Target, thioredoxin from Mollicutes: MAEMIKVSTKAEFDKLISEGKTFVDFNATWCGPCKMQMPLVHMLSQKTEGVKFIDLDVDLVPEVAQQYQIMSIPTLMLFEEGKELKKNVGFMDPTKLDNFIK

Starting nanobody, with residues numbered sequentially along the chain: QVQLVETGGGLVQAGGSLRLSCVASGGSASPPYEGWFRQAPGKERDFVAGITLKGLKTYYQDSVKGRFTISRDNAKNTVYLQMNSLKPEDTAVYYCKAGIKEVNPGENFIIVWGRGTLVTVSS

Here is the predicted structure of the unmutated complex.
């Protein structure tokens, strides 16, 4: 069973995205759509090999959210070797998630 | 479009008190979530306290529990942070943040920040 990695610092986040492919879920505990998104992201993580999955709480690590100009949540991003590959602002259903991670 | 303006910062002696205010304007209703954050010199911005309109639920960073109180005056559309028993380590720029629910499809929340107000606590 794969686990979402919850980061608490910018340094931890930067280290995690620096190697390989990383999926990031920008969210907050008060955000209803984010709570609907998280189970779908968790299901995606269980069927996807070779990708790290990060739970980025914009209240817990606001400096990362500012760095990537996250002005709306949920926002989902895909990184490879420390570089942004894709960004989606807003909720993604399972079909969109499957296409996004490819 | 919602705008947030913080007031109430300043210089205060250790052990003293300050009350910060954050006035929200430009929206149709009170934001569903409002919070206070702070950034000390050379440090990252940290959560301090938050409040939701749903039953006035409040949240606090452990280091401020019992000393700081977040509250809201709905008539004035203003959120307060009452800071008591202030310590030098509370010195920081304090920022107000709001989460605004979008009405359109997508069910997103827009994040809005204030410009900040400086609090300096001297020993």
């Amino acid at each position: 069973m794969a686990e979402m990695i919850k980061v608490s610092t910018k340094a931890e986040f930067d280290k995690l995205i620096s190697e390989g492919k990383t999926f990031v879920d920008f969210n907050a505990t008060w955000c209803g759509p984010c709570k609907m998104q998280m189970p779908l992201v968790h299901m995606l993580s269980q069927k996807t090999e070779g990708v790290k999955f990060i739970d980025l709480d914009v209240d817990l690590v606001p400096e990362v959210a500012q760095q990537y100009q996250i002005m709306s949540i949920p926002t989902l991003m895909l990184f490879e070797e420390g570089k942004e590959l894709k960004k989606n602002v807003g909720f993604m259903d399972p079909t969109k998630l499957d296409n996004f991670i490819k | 479009q919602v705008q947030l303006v913080e007031t109430g910062g300043g210089l205060v002696q250790a052990g003293g008190s300050l009350r910060l205010s954050c006035v929200a304007s430009g929206g149709s209703a009170s934001p569903p979530y409002e919070g206070w954050f702070r950034q000390a010199p050379g440090k990252e911005r940290d959560f301090v306290a938050g409040i939701t309109l749903k039953g006035l639920k409040t949240y606090y960073q452990d280091s401020v529990k019992g000393r700081f109180t977040i509250s809201r005056d709905n008539a004035k559309n203003t959120v307060y942070l009452q800071m008591n028993s202030l310590k030098p380590e509370d010195t920081a720029v304090y920022y107000c943040k709001a989460g605004i629910k979008e009405v359109n499809p997508g069910e997103n929340f827009i994040i809005v920040w204030g410009r900040g107000t400086l609090v300096t606590v001297s020993s």

Every structure and binding effect described here is computed, not measured.

## Variant 1: position 108

The first change is asparagine 108 to methionine, in the nanobody's CDR3 loop, where Asn108 forms a hydrogen bond with the target's Ser72. The result is a predicted gain, and this variant becomes the template. Met108 gives up that bond and lies against the target's Gly90. Glycine leaves the backbone exposed, and a flexible, nonpolar side chain probably covers that surface well.

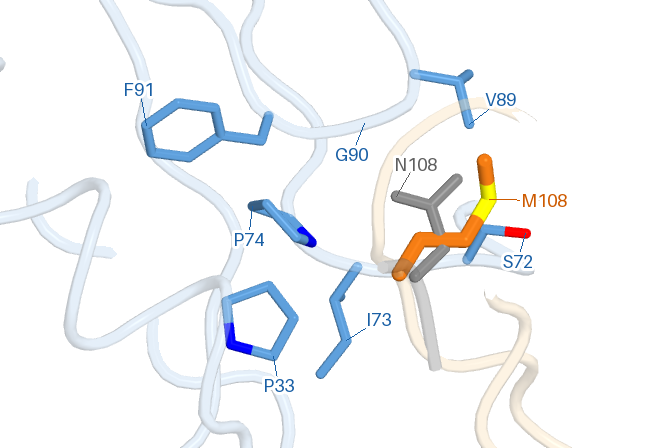
Asparagine 108 (gray) to methionine (orange), with the target's Ser72, Val89, Gly90 and Phe91 among the residues in blue. In every panel, a dashed line is a polar contact in that particular model; the text goes by what most predictions agree on, which may be fewer bonds.

## Variant 2: position 111

Further along CDR3, isoleucine 111 changes to tyrosine. Ile111 touches the target's Met71 and Ile73, and its backbone forms a hydrogen bond with that of Met71. This is predicted to destabilize the complex greatly, and the nanobody has no reliable placement. A large ring with a polar tip may fit this nonpolar patch poorly.

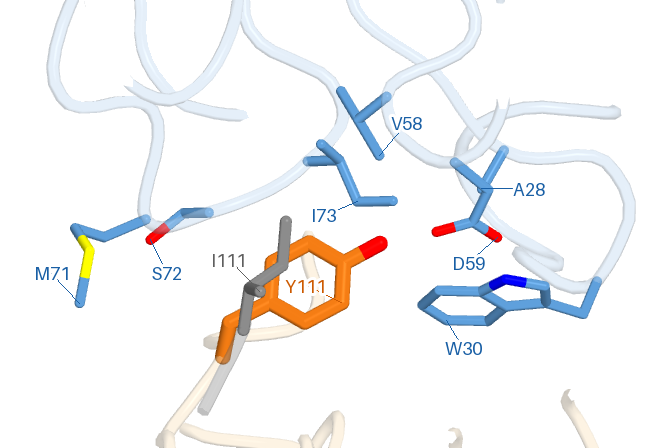
Isoleucine 111 to tyrosine, near the target's Trp30, Met71 and Ile73.

## Variant 3: position 111

Next comes isoleucine 111 to phenylalanine, again replacing the side chain that meets the target's Met71 and Ile73. The variant comes out behind in the prediction. Phe111 keeps the backbone bond and those contacts, and also reaches the target's Trp30, Val58 and Ser72. Touching more of the target is evidently not enough, and the rigid ring may crowd the site.

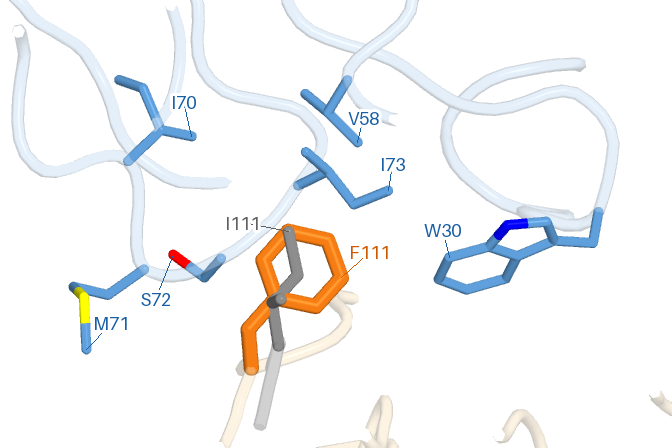
Isoleucine 111 to phenylalanine, among the target's Trp30, Val58, Met71, Ser72 and Ile73.

## Variant 4: position 111

Changing isoleucine 111 to valine removes one carbon from the side chain resting on the target's Met71 and Ile73. A large predicted loss follows, with no dependable binding arrangement. Valine may underfill the patch, although the size of the effect is surprising for so small a change.

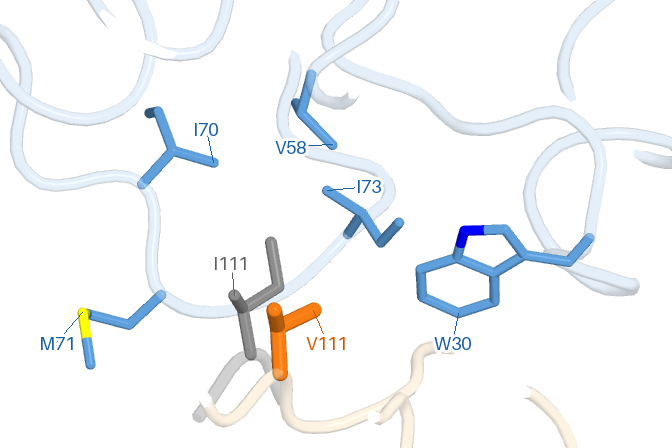
Isoleucine 111 to valine, beside the target's Met71 and Ile73.

## Variant 5: positions 109 and 111

Phenylalanine 109 to methionine is paired with isoleucine 111 to valine. In CDR3, Phe109 covers the target's Trp30, Cys31 and Pro33 and bonds backbone to backbone with Ile73, while Ile111 meets Met71 and Ile73. The pair is predicted to destabilize the complex.

Both new residues keep the old contacts, and the nanobody's Glu107 gains a backbone hydrogen bond with the target's Phe91. The loss is milder than with Val111 alone, so flexible Met109 may help the loop settle. The contacts do not explain the remaining deficit.

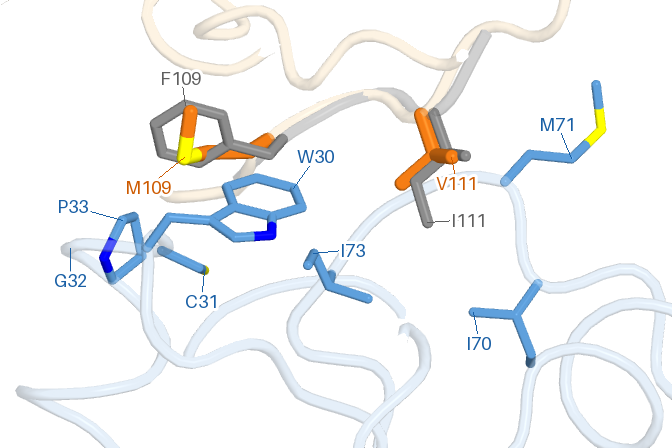
Phenylalanine 109 to methionine and isoleucine 111 to valine, with the target's Trp30, Cys31, Pro33, Met71 and Ile73.

## Variant 6: positions 33 and 97

This variant combines tyrosine 33 to phenylalanine in CDR1 with lysine 97 to arginine in CDR3. Tyr33 leans on the target's Trp30 and forms a hydrogen bond with Asp59, which also makes a salt bridge with the nanobody's Lys97.

The prediction puts it far behind, with the docking uncertain. Phenylalanine lacks the hydroxyl for the hydrogen bond, and arginine keeps the charge but alters its shape and reach. Either could upset the pairing with Asp59.

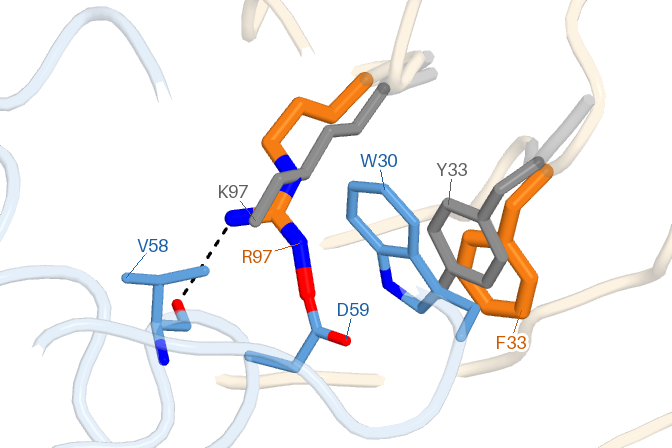
Lysine 97 to arginine and tyrosine 33 to phenylalanine, near the target's Trp30 and Asp59.

## Variant 7: position 110

Here the change is isoleucine 110 to leucine, at a CDR3 residue that only grazes the target's Met71 and Ser72. It brings a predicted loss, even though Leu110 makes firmer contact with Met71. Isoleucine branches close to the backbone and favors an extended chain, which may support the backbone bonds on either side.

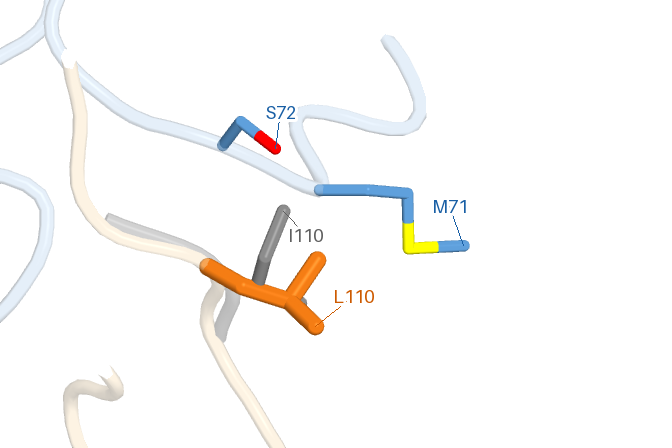
Isoleucine 110 to leucine, beside the target's Met71 and Ser72.

## Variant 8: positions 33 and 99

Tyrosine 33 to methionine comes with glycine 99 to aspartate. Tyr33 contacts the target's Trp30 and Asp59, and Gly99, in CDR3, just brushes Trp30. Together they are predicted to destabilize the complex severely, leaving no trustworthy model of it. Losing the ring and hydroxyl could be responsible, as could adding a negative charge near the acidic Asp59.

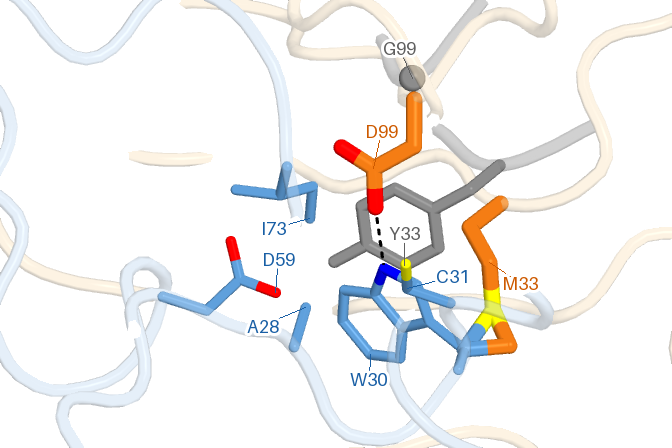
Tyrosine 33 to methionine and glycine 99 to aspartate, near the target's Trp30 and Asp59.

## Variant 9: positions 52 and 111

The changes are threonine 52 to glutamate in CDR2 and isoleucine 111 to leucine. Thr52 has no lasting contact with the target, while Ile111 sits against Met71 and Ile73. This variant comes out ahead in the prediction, and both changes enter the template.

Glu52 reaches the target's Trp30, perhaps using the nonpolar stem of its side chain. Leu111 keeps the earlier contacts, including the backbone bond, and also meets Trp30, plausibly gaining reach without a ring's bulk. Neither change is tested alone, so their shares are unknown.

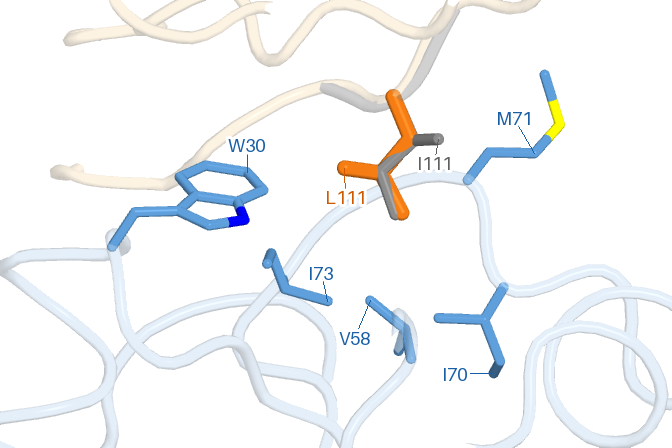
Isoleucine 111 to leucine, with the target's Trp30, Met71 and Ile73.

## Variant 10: positions 107 and 109

In CDR3, glutamate 107 to aspartate accompanies phenylalanine 109 to isoleucine. Glu107 touches the target's Pro33, and Phe109 spans Trp30, Cys31 and Pro33 while bonding to the backbone of Ile73. The pair is predicted to stabilize the complex and is carried forward.

Asp107 stays against Pro33 and adds a backbone hydrogen bond with the target's Phe91. Ile109 retains the old contacts and now also touches Ile73. More compact side chains may let the loop sit closer, though the gain cannot be assigned to either one.

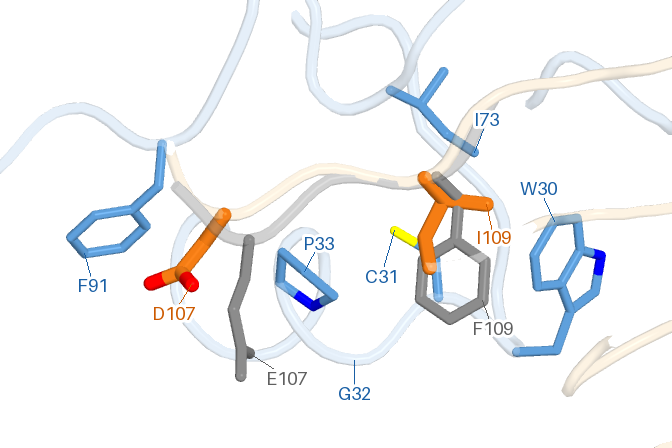
Phenylalanine 109 to isoleucine and glutamate 107 to aspartate, with the target's Trp30, Cys31, Pro33, Ile73 and Phe91.

## Variant 11: positions 52 and 109

Glutamate 52 to aspartate is combined with isoleucine 109 to asparagine. Both old residues touch the target's Trp30, and Ile109 also meets Cys31, Pro33 and Ile73. The predicted loss is large, and no convincing docked structure emerges. Asparagine would put a polar amide on a nonpolar surface, and the shorter aspartate may fall short of Trp30. Either or both could matter.

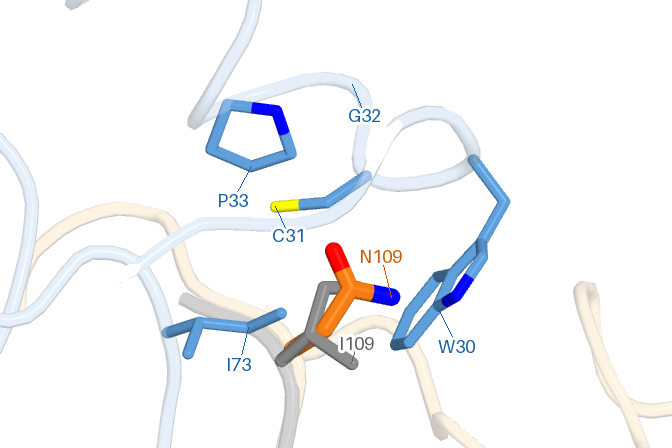
Isoleucine 109 to asparagine, near the target's Trp30, Cys31, Pro33 and Ile73.

## Variant 12: position 32

In CDR1, the change is proline 32 to isoleucine. Pro32 makes no regular contact with the target. The prediction shows a gain, and Ile32 joins the template. It rests against the target's Trp30, and the nanobody's framework residue Phe47 now touches Asp59. Extra nonpolar cover for the tryptophan is a likely reason, and removing proline may also let the loop adjust.

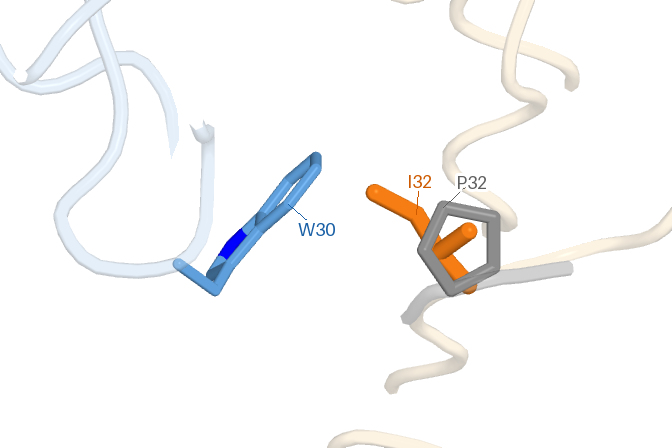
Proline 32 to isoleucine, next to the target's Trp30.

## Variant 13: positions 33 and 111

This variant carries tyrosine 33 to isoleucine and leucine 111 to phenylalanine. Both old side chains lie against the target's Trp30, and Leu111 also contacts Met71 and Ile73. It falls far behind in the prediction, with no well-defined binding position. Phe111 already fares poorly in an earlier template, and losing the tyrosine may compound the problem.

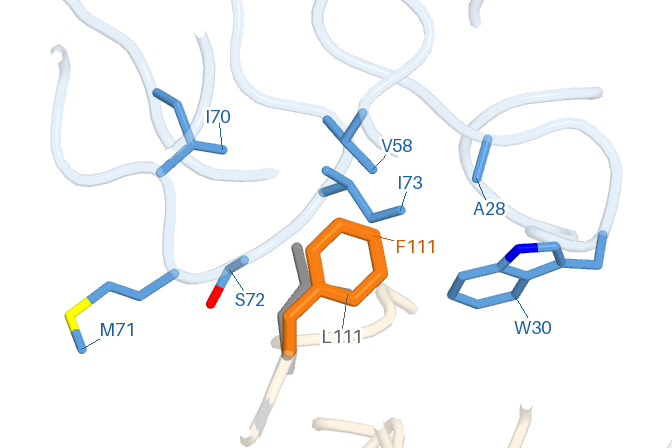
Leucine 111 to phenylalanine, overlaid on the template's pose, with the target's Trp30, Val58, Met71 and Ile73.

## Variant 14: positions 33, 106, 107 and 111

The changes are tyrosine 33 to threonine, glycine 106 to tyrosine, aspartate 107 to isoleucine and leucine 111 to phenylalanine. On the target, Tyr33 touches Trp30, Gly106 skims Pro33, Asp107 contacts and bonds to Phe91, and Leu111 meets Trp30, Met71 and Ile73.

The set is predicted to destabilize the complex greatly, and the nanobody's placement becomes unreliable. Again Tyr33 is gone and a ring occupies position 111, so little can be inferred about positions 106 and 107.

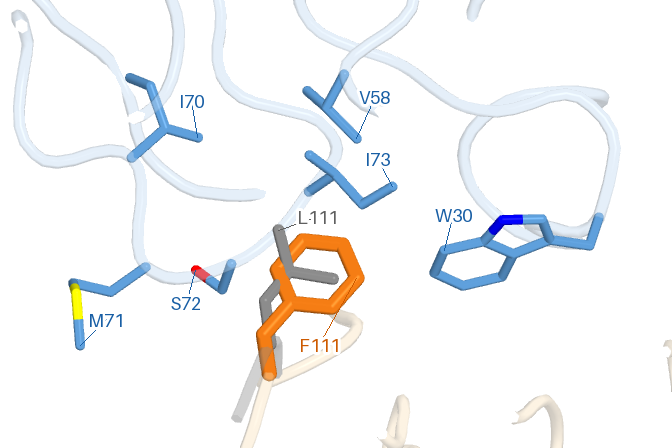
Leucine 111 to phenylalanine, among the target's Trp30, Val58, Met71 and Ile73.

## Variant 15: position 99

Glycine 99 to glutamate adds a side chain where the nanobody only lightly touches the target's Trp30. The outcome is a large predicted loss.

Glu99 lands close to the like-charged Asp59 of the target, and the interface shifts. The nanobody's Ile109 and Leu111 lose Trp30, and Phe47 loses Asp59. Its Tyr59 now touches Trp30 and its Arg45 forms a hydrogen bond with Gln66, but its Glu44 sits near the target's acidic Glu63. Repulsion and crowding at position 99 are likely causes, consistent with the earlier variant containing Asp99.

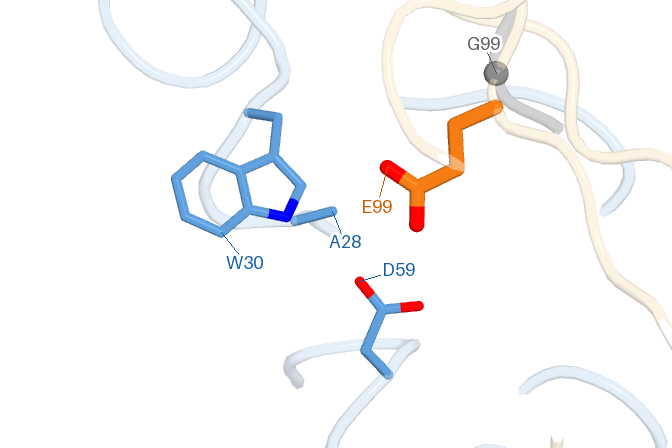
Glycine 99 to glutamate, near the target's Trp30 and Asp59.

## Variant 16: positions 31, 54, 102 and 106

This variant brings together proline 31 to isoleucine in CDR1, lysine 54 to arginine in CDR2, and glutamate 102 to proline and glycine 106 to aspartate in CDR3. Gly106 grazes the target's Pro33, and the others have no consistent contact.

The combination yields a predicted gain and becomes the template. Asp106 still only grazes Pro33 and the rest stay clear, so contacts do not explain the result. Altered loop shape or stiffness is one possibility.

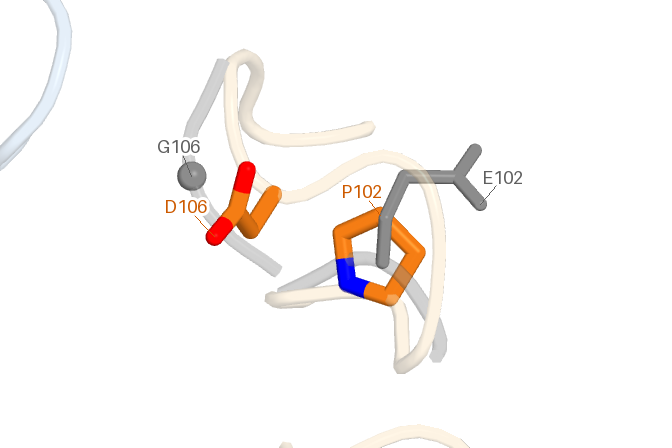
Glycine 106 to aspartate and glutamate 102 to proline, with no target residue near enough to draw.

## Variant 17: positions 103 and 110

Valine 103 to glutamate is paired with isoleucine 110 to valine, both in CDR3. Val103 makes no sustained contact, and Ile110 brushes the target's Met71 and Ser72. The prediction is essentially unchanged, and the template stays. Glu103 remains off the interface and Val110 keeps the same light contact. Valine shares isoleucine's branching near the backbone, which may explain why it is tolerated where leucine is not.

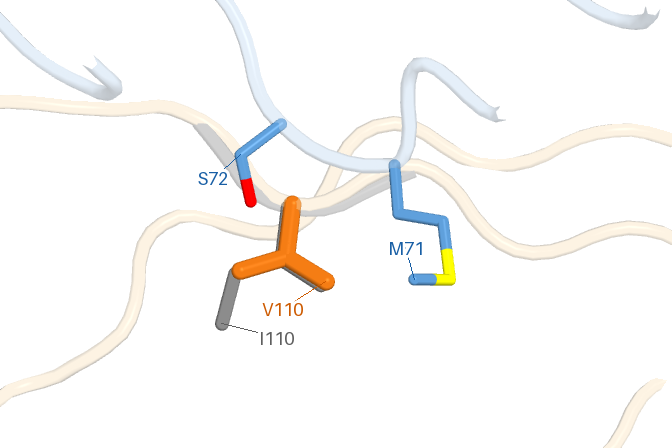
Isoleucine 110 to valine, beside the target's Met71 and Ser72.

## The best design overall

Variant 16 is the best design, far ahead of the starting nanobody in the prediction and with a confidently modelled interface. It carries the changes from variants 1, 9, 10, 12 and 16.

Its sequence is: QVQLVETGGGLVQAGGSLRLSCVASGGSASIIYEGWFRQAPGKERDFVAGIELRGLKTYYQDSVKGRFTISRDNAKNTVYLQMNSLKPEDTAVYYCKAGIKPVNPDDMIILVWGRGTLVTVSS

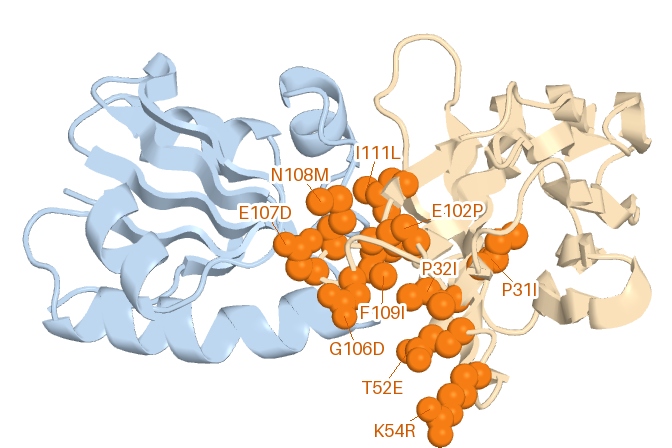
The final complex, with the target in pale blue, the nanobody in pale orange and side chains that differ from the start as orange spheres.

## What this target wants

The predictions favor surrounding the target's Trp30 with the nanobody's Ile32, Tyr33, Glu52, Ile109 and Leu111. They also favor a CDR3 that runs along the target's loops, with backbone hydrogen bonds from position 107 to Phe91, 109 to Ile73, and 111 to Met71. Medium-sized nonpolar side chains suit this stretch: methionine at 108 against Val89 and Gly90, isoleucine at 109, and leucine or isoleucine at 111. Position 110 appears to prefer isoleucine or valine.

The target's Asp59 is met by a salt bridge from Lys97 and a hydrogen bond from Tyr33. Both seem worth keeping, although neither residue is changed alone. The nanobody's framework completes the modelled interface, with Phe37 on Asp59 and Pro62, Phe47 on Asp59, Glu44 on Glu63, and Arg45 on Gln66.

The predictions disfavor an acidic residue in place of Gly99, an aromatic ring or the shorter valine at 111, and leucine at 110. Less certainly, because those changes come with others, they also argue against replacing Tyr33 or putting a polar side chain at 109.